A flat, greasy patch edged with polar groups poses a double problem: a binder must cover the carbon-rich surface and still satisfy the hydrogen-bonding groups around it. The target here, a cupin domain-containing protein from Microbispora, has such a site. Leu78, Ala94, Ala114 and Pro115 form one greasy stretch, Val31, Leu33 and Leu57 another, and Pro24 and Ile28 a third, while Thr22, Thr80, Ser112 and exposed backbone supply polar partners.

The binder is a nanobody, and both chains are numbered sequentially from their first residue. Every structure and every binding outcome below is a computer prediction based on modelled interfaces, not a measurement, so whether any of these designs really binds is unknown.

Target sequence: MTANAPTLTRTRLADIAHALATSPDEWIQRVRLSTDGRWYERLHSDDDHEIWLISWLPGQSTGFHDHGGSRGAFAVALGTLREHDVTVERDLHAGDAREFGPDYVHEVRNVSTAPAVSVHVYSPPLSTMSRYDLTDGRLTKVAEEGAEQW

Starting nanobody sequence: QVQLQESGGGLVQAGGSLRLSCAASGQISGVFLFGWFRQAPGKEREFVALIDLVEGDTYYADSVQGRFTISRDNAETTVYLQMNSLKPEDTAVYYCAALGVVVTGEVELRYYWGQGTQVTVSS

In the starting model, the binder's Phe32 (CDR1) covers Leu78, Ala114 and Pro115, and its Leu33 also rests on Leu78. Leu50 (CDR2) and Phe47 (framework) meet Pro24, Glu55 (CDR2) hydrogen-bonds to Thr80, and Val101, Val107 and Leu109 (CDR3) line the stretch around the target's Leu33. This design is the first parent.

In trial 1, with D52Y/Y59F in place, the binder is predicted to bind the target better. Both positions are in CDR2. Asp52 only grazes the target's Gly79, whereas Tyr52 lies against Leu78, Gly79 and Ala114 and hydrogen-bonds to Ser112 and to the backbone of Ala114 and Pro115. Phe59 keeps the old contact with Ala94 and adds Leu78. A likely reason is that aromatic rings suit this greasy surface better than a small charged group, though the two swaps are not separated. Both are carried forward in the new parent.

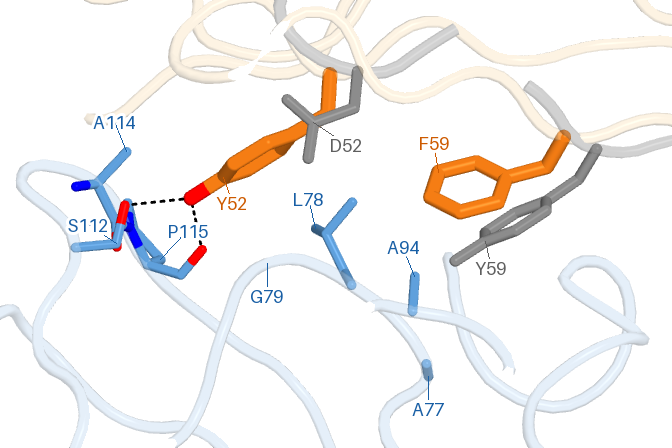
D52Y and Y59F, with the old side chains in gray, the new ones in orange and target residues, including Leu78, Ala94, Ser112 and Ala114, in blue. Only one of the repeated predictions is pictured each time, with dashes for its possible hydrogen bonds; the text follows the consensus of the predictions, so the two can differ.

The outcome of F59R/Y111H in trial 2 is a predicted gain in binding to the target. In CDR2, Phe59 gives up Leu78 and Ala94, and the longer Arg59 packs against Thr22 instead. In CDR3, Tyr111 touches Ile28 and Gln29 and hydrogen-bonds to the backbone of Ile28; His111 keeps the hydrogen bond but loses the packing. Perhaps a polar side chain is what matters at 111, but the pair hides each swap's share. Arg59 and His111 both enter the parent.

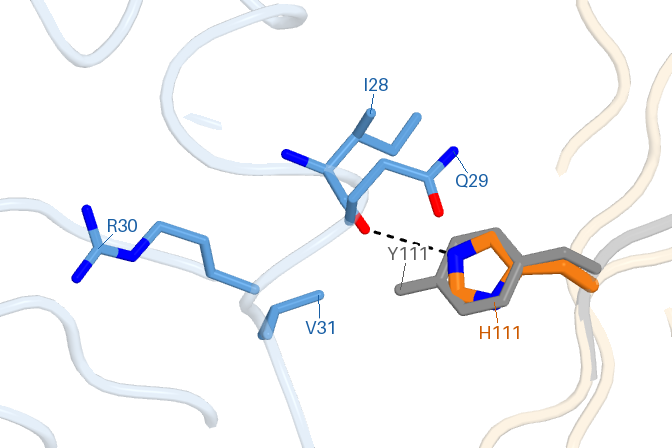
Y111H beside the target's Ile28, Gln29, Arg30 and Val31.

Here is the call for Y52G/L109N in trial 3: binding is predicted to be down, and by a wide margin. Gly52 has no side chain, so all of Tyr52's contacts with Leu78, Gly79, Ala114 and Pro115 vanish. In CDR3, Leu109 sits on the target's Val31 and Leu33, while Asn109 moves to Arg32. Both swaps remove greasy cover, which probably explains the fall, although their shares cannot be told apart. The parent stays as it was.

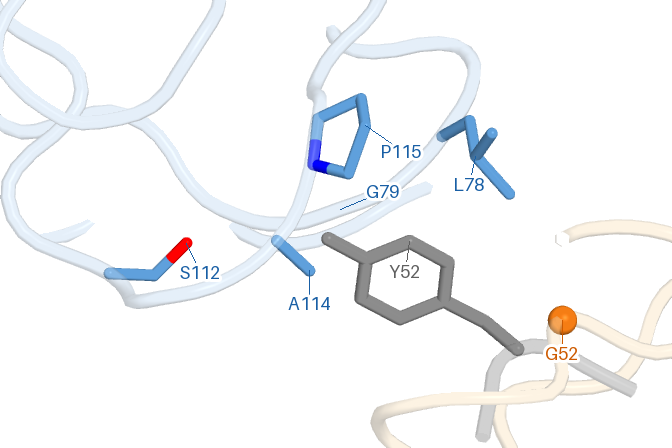
Y52G near the target's Leu78, Gly79, Ser112, Ala114 and Pro115.

Introduced into the binder in trial 4, V101L/H111F gives a predicted affinity that is badly compromised. Both swaps are in CDR3. In the parent, Val101 packs against the target's Leu33 and Pro115, and His111 hydrogen-bonds to the backbone of Ile28. The model settles on no reliable placement for the variant, so its new contacts cannot be read. One plausible factor is that Phe111 has no polar group with which to replace the histidine's bond. The parent is kept.

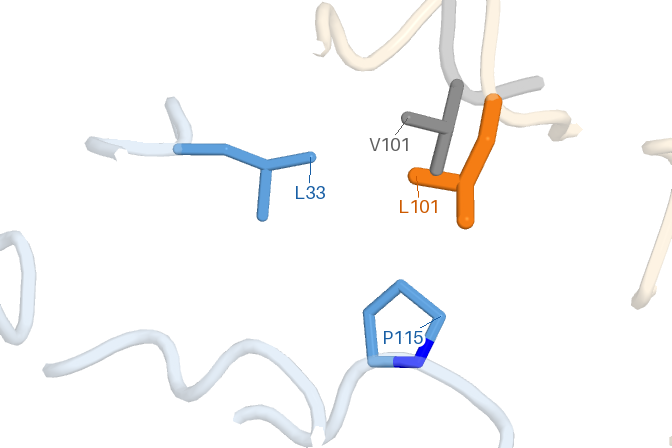
V101L beside the target's Leu33 and Pro115.

In trial 5, with Y52L/D57Q in place, the binder is predicted to bind the target far worse. Tyr52 has its broad contact with Leu78, Gly79 and Ala114 to lose, along with its backbone hydrogen bonds; Asp57, also in CDR2, merely brushes His93. The variant's pose is too uncertain to interpret. Leucine is greasy but cannot hydrogen-bond through its side chain, which may be the cost at 52, though this pair leaves the matter open. The parent does not change.

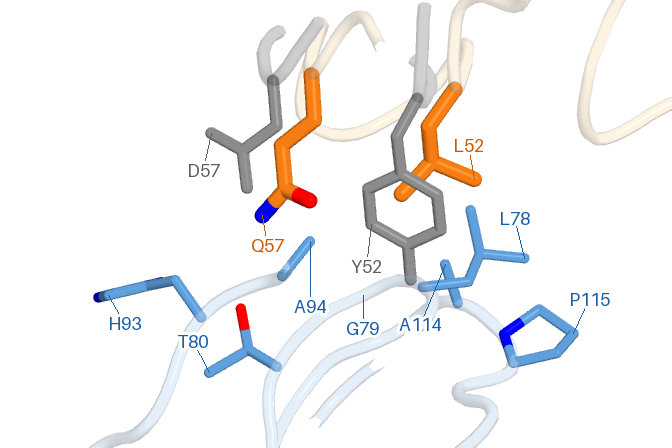
Y52L and D57Q, with target residues including Leu78, His93, Ala114 and Pro115.

The outcome of F32L/R59Y in trial 6 is a predicted loss of binding to the target, plain but not among the largest. Leu32 retains only Pro115 of the three residues that Phe32 covers, and Tyr59 leaves Thr22 for Ala94. Nearby, Tyr52 loses its packing and its backbone hydrogen bond at Ala114. The smaller, non-aromatic Leu32 probably covers the patch less well, but the effect of R59Y is mixed in. The parent stands.

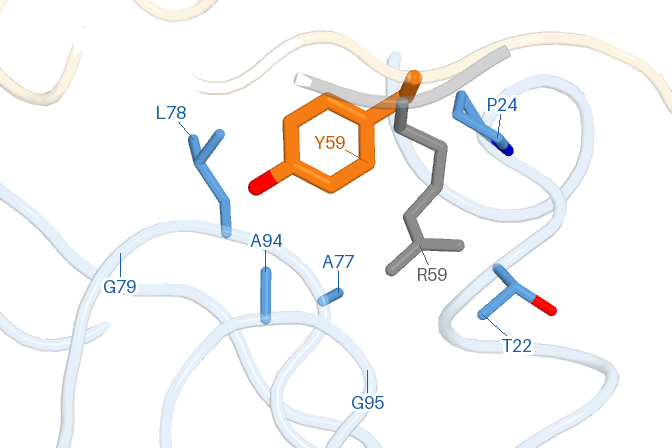
R59Y, with target residues including Thr22, Pro24, Leu78 and Ala94.

Here is the call for L50G/D57N in trial 7: binding is predicted to be sharply down. Both swaps are in CDR2. Leu50 packs on Pro24, and Gly50 touches nothing steadily. Asn57 grazes His93 just as Asp57 does. Elsewhere, Phe37 loses Ile28 while His111 begins to pack on it. The contacts point towards the missing greasy side chain at 50, but only as an inference, since the swaps come together. The parent is unchanged.

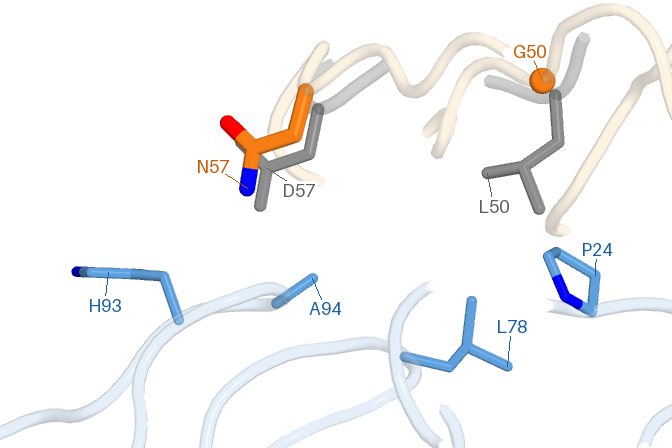
L50G and D57N near the target's Pro24, Leu78, His93 and Ala94.

Introduced into the binder in trial 8, F32V/V54A gives a predicted affinity that is heavily compromised. Val32 only skims Pro115, having lost Leu78 and Ala114, and Ala54 in CDR2 no longer holds the parent's contact with Ala114. The whole pose shifts, and Tyr52 lets go of Ala114 as well. Valine is much smaller than phenylalanine, which may leave the patch exposed, but this trial cannot divide the loss between the two swaps. The parent remains.

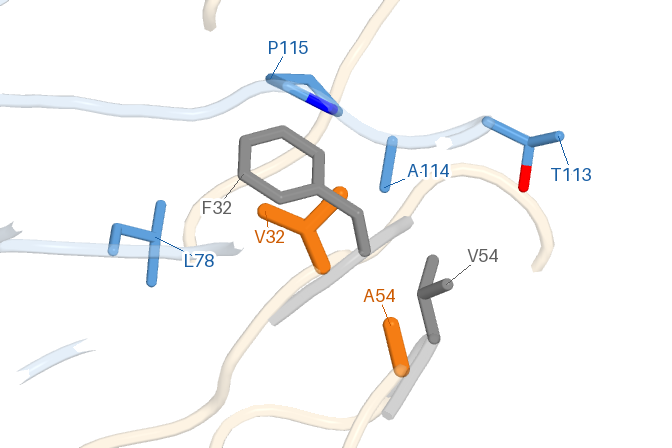
F32V and V54A near the target's Leu78, Thr113, Ala114 and Pro115.

In trial 9, with F32V/H111F in place, the binder is predicted to bind the target far worse. The parent's Phe32 covers Leu78, Ala114 and Pro115, and its His111 hydrogen-bonds to the backbone of Ile28. No trustworthy pose emerges for the variant. The likely costs are a smaller side chain in CDR1 and a lost polar group in CDR3, in unknown proportion. The parent is retained.

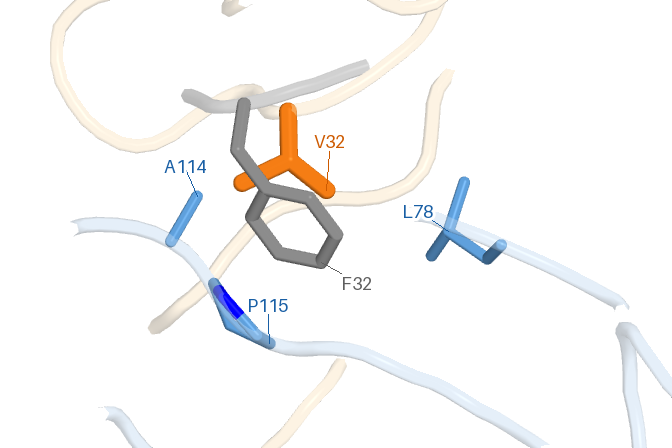
F32V beside the target's Leu78, Ala114 and Pro115.

The outcome of Y52L in trial 10 is a large predicted loss of binding to the target. This is the CDR2 swap from trial 5 without D57Q, so leucine at 52 is enough by itself to bring a large predicted drop. The model again gives no dependable pose. Leucine can offer grease to Leu78 but neither an aromatic ring nor a hydrogen bond to the backbone of Ala114 and Pro115, which probably accounts for the result. Tyr52 stays in the parent.

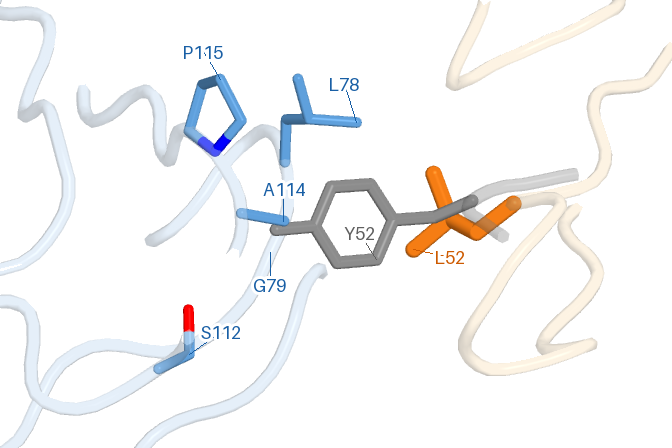
Y52L near the target's Leu78, Gly79, Ser112, Ala114 and Pro115.

Here is the call for L33F in trial 11: binding is predicted to be far down. In CDR1, the binder's Leu33 rests on Leu78; Phe33 keeps that contact and adds Ile28. Glu55 and Arg59 also gain contacts, with His93 and Ala94. Yet Phe32 loses Ala114, Tyr52 loses its hydrogen bond to the Ala114 backbone, and Val101 leaves the target's Leu33. The bulkier ring perhaps disturbs its neighbours more than it helps. Leu33 stays.

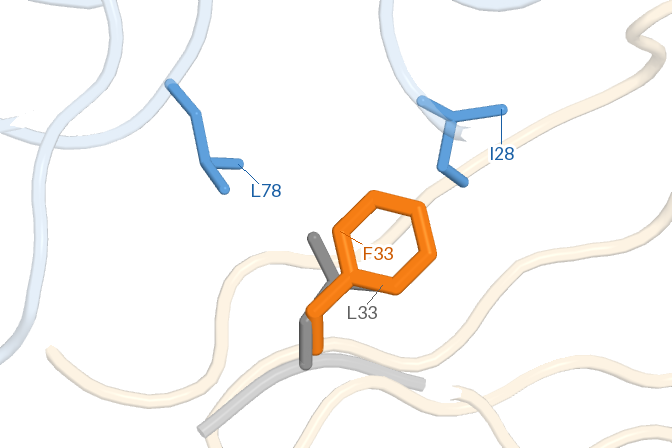
L33F beside the target's Ile28 and Leu78.

Introduced into the binder in trial 12, F32N/Y52K gives a predicted affinity that is severely compromised. These swaps replace the two aromatic residues, one in CDR1 and one in CDR2, that share Leu78 and Ala114. The variant's own pose is unreliable, so no new contacts can be described. A polar amide and a positive charge are probably poor cover for a greasy patch, though neither swap is tested alone here. The parent holds.

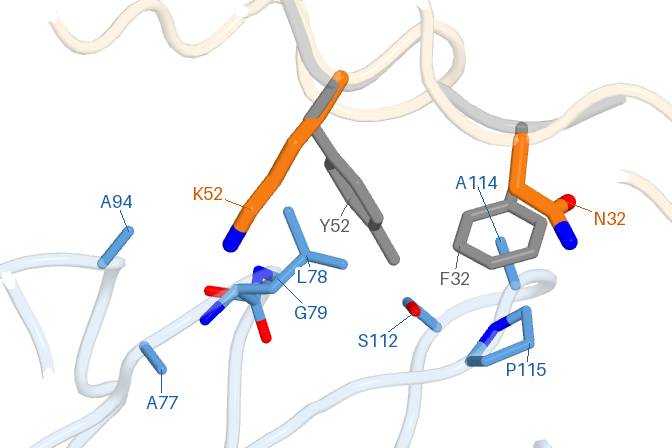
F32N and Y52K laid onto the parent's pose, with target residues including Leu78, Ala94, Ser112 and Ala114.

In trial 13, with E106G in place, the binder is predicted to bind the target far worse. Glu106 is in CDR3 but makes no steady contact with the target, and neither does Gly106. The one recorded change is at a distance, where Phe32 loses its packing on Ala114. The swap removes a charge and a whole side chain, but the contacts do not explain so large a drop. Glu106 is kept.

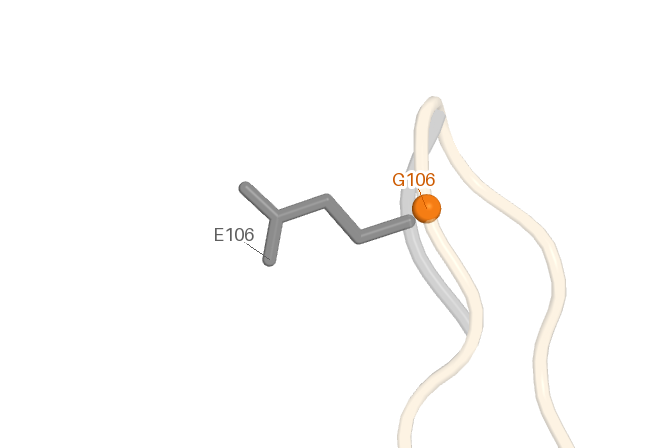
E106G, with no target residue close enough to be drawn.

The outcome of L50V/R59K in trial 14 is a large predicted loss of binding to the target. In CDR2, the parent's Leu50 packs on Pro24 and its Arg59 on Thr22. The variant has no pose firm enough to read. Valine is shorter than leucine and may reach Pro24 less well; lysine keeps the positive charge of arginine, so charge alone does not appear to rescue the pair. The parent stays in place.

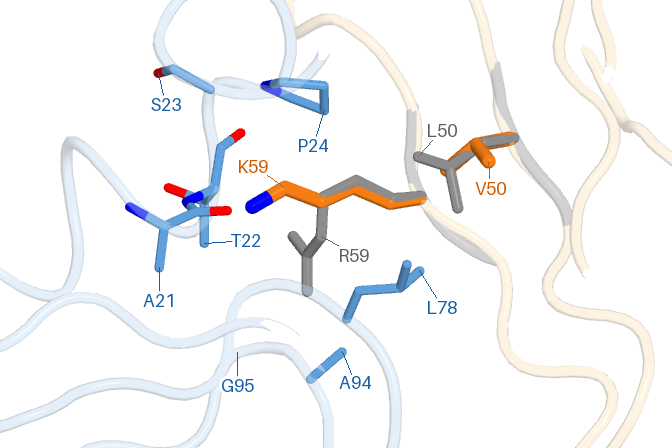
L50V and R59K laid onto the parent's pose, with target residues including Thr22, Pro24 and Ala94.

Here is the call for E55L in trial 15: binding is predicted to be well down. In CDR2, Glu55 hydrogen-bonds to Thr80. Leu55 has no polar group to do so and only brushes the same threonine, while Phe32 loses its contact with Ala114. The simplest inference is that greasy leucine is a poor match for a polar partner. Glu55 remains in the parent.

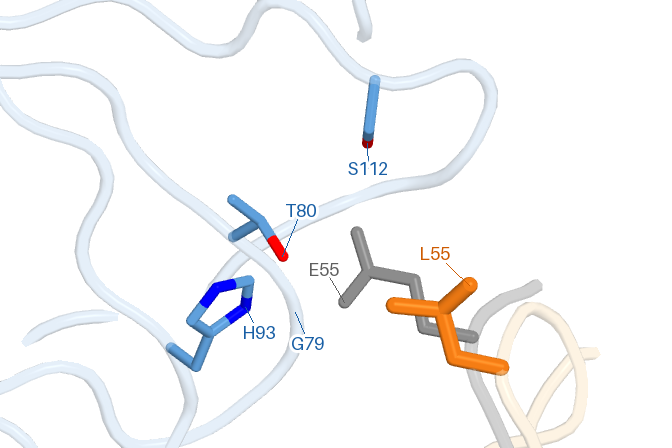
E55L near the target's Gly79, Thr80, His93 and Ser112.

Introduced into the binder in trial 16, Y52E gives a predicted affinity that is greatly compromised. Glu52 still packs on Leu78 but loses Gly79, Ala114 and both backbone hydrogen bonds, and Phe32 also drops Ala114. Arg59 gains a hydrogen bond to the backbone of Ala21, without a predicted net benefit. A charged, non-aromatic side chain probably suits this patch poorly. Tyr52 is kept.

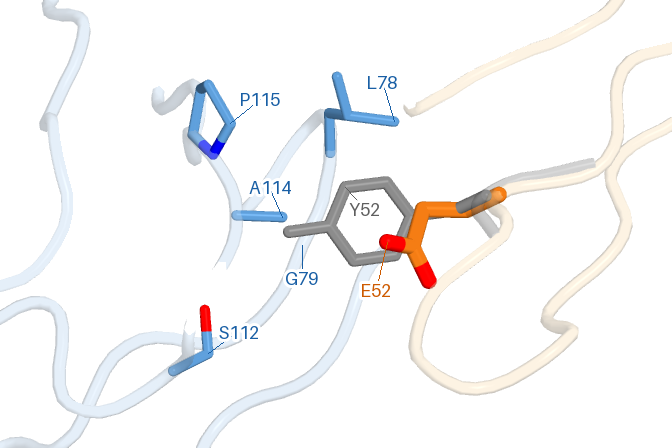
Y52E near the target's Leu78, Gly79, Ser112, Ala114 and Pro115.

In trial 17, with V54A in place, the binder is predicted to bind the target better. In CDR2, Val54 packs on Ala114, while the smaller Ala54 makes only light contact with Thr113 and Ala114. In exchange, Tyr52 adds packing on Ser112 and Glu55 adds a hydrogen bond to it. The smaller side chain may give these neighbours room. Set beside trial 8, this result suggests that V54A alone does not cause the loss seen there. Ala54 joins the parent.

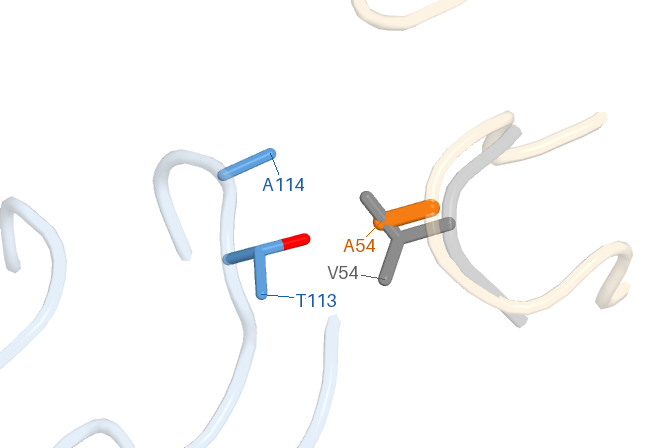
V54A beside the target's Thr113 and Ala114.

The outcome of L50M in trial 18 is no real predicted change in binding to the target. Met50 packs on Pro24 in CDR2, just as Leu50 does. Both side chains are greasy and of similar size, which probably explains the tie. With nothing gained, the parent keeps Leu50.

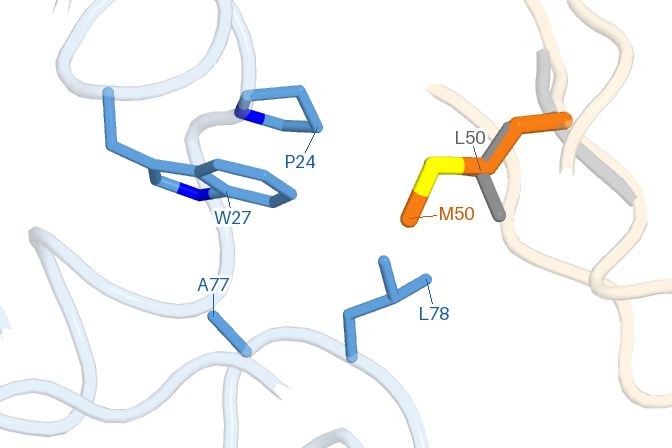
L50M near the target's Pro24, Trp27, Ala77 and Leu78.

The overall best is therefore the parent from trial 17, which differs from the start by D52Y, V54A, Y59R and Y111H. It is predicted to bind far better than the starting design, and its modelled interface is confident.

Best design sequence: QVQLQESGGGLVQAGGSLRLSCAASGQISGVFLFGWFRQAPGKEREFVALIYLAEGDTRYADSVQGRFTISRDNAETTVYLQMNSLKPEDTAVYYCAALGVVVTGEVELRHYWGQGTQVTVSS

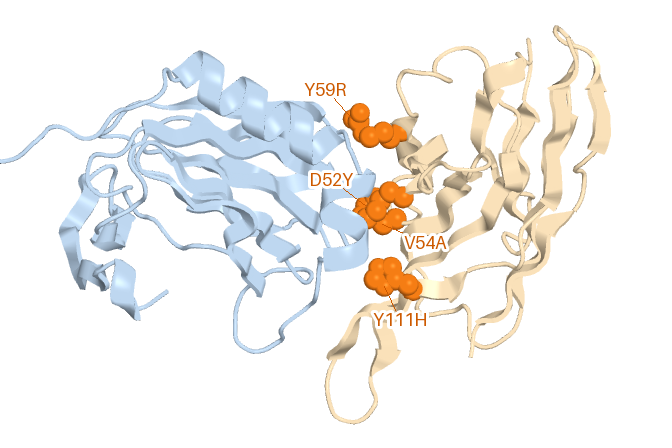
The whole final complex, with the target in pale blue, the binder in pale orange and the side chains that differ from the start as orange spheres.

What this target wants, as far as the predictions show, is greasy cover with polar groups at chosen points. The clearest case is position 52, where they favor tyrosine: an aromatic ring for Leu78 and Ala114, and a side chain that hydrogen-bonds to the backbone of Ala114 and Pro115. Leucine and glutamate each fail there alone, and glycine and lysine fail in company.

Beside it, the predictions favor phenylalanine at 32. Leucine, valine and asparagine all accompany losses, though never as single swaps. Position 33 favors leucine over the larger phenylalanine, and position 54 favors small alanine over valine. Position 50 needs a greasy side chain long enough for Pro24: leucine and methionine serve equally, while glycine and valine appear only in losing pairs.

Polar needs are just as specific. Glutamate at 55, bonded to Thr80 and Ser112, is favored over leucine. At 111, histidine holds the backbone of Ile28, and phenylalanine, which cannot, appears only in losing pairs. Arginine at 59 packs on Thr22 and, in the best design, hydrogen-bonds to the backbone of Ala94, but its own contribution is never isolated. In CDR3, Val101, Val107 and Leu109 supply greasy contacts around the target's Leu33, and the evidence for keeping 101 and 109 comes only from paired swaps.

The predictions advise against putting charge or bare glycine at 52, trading Glu55 for grease, or enlarging Leu33. They also favor leaving Glu106 alone, even though its contacts do not show why.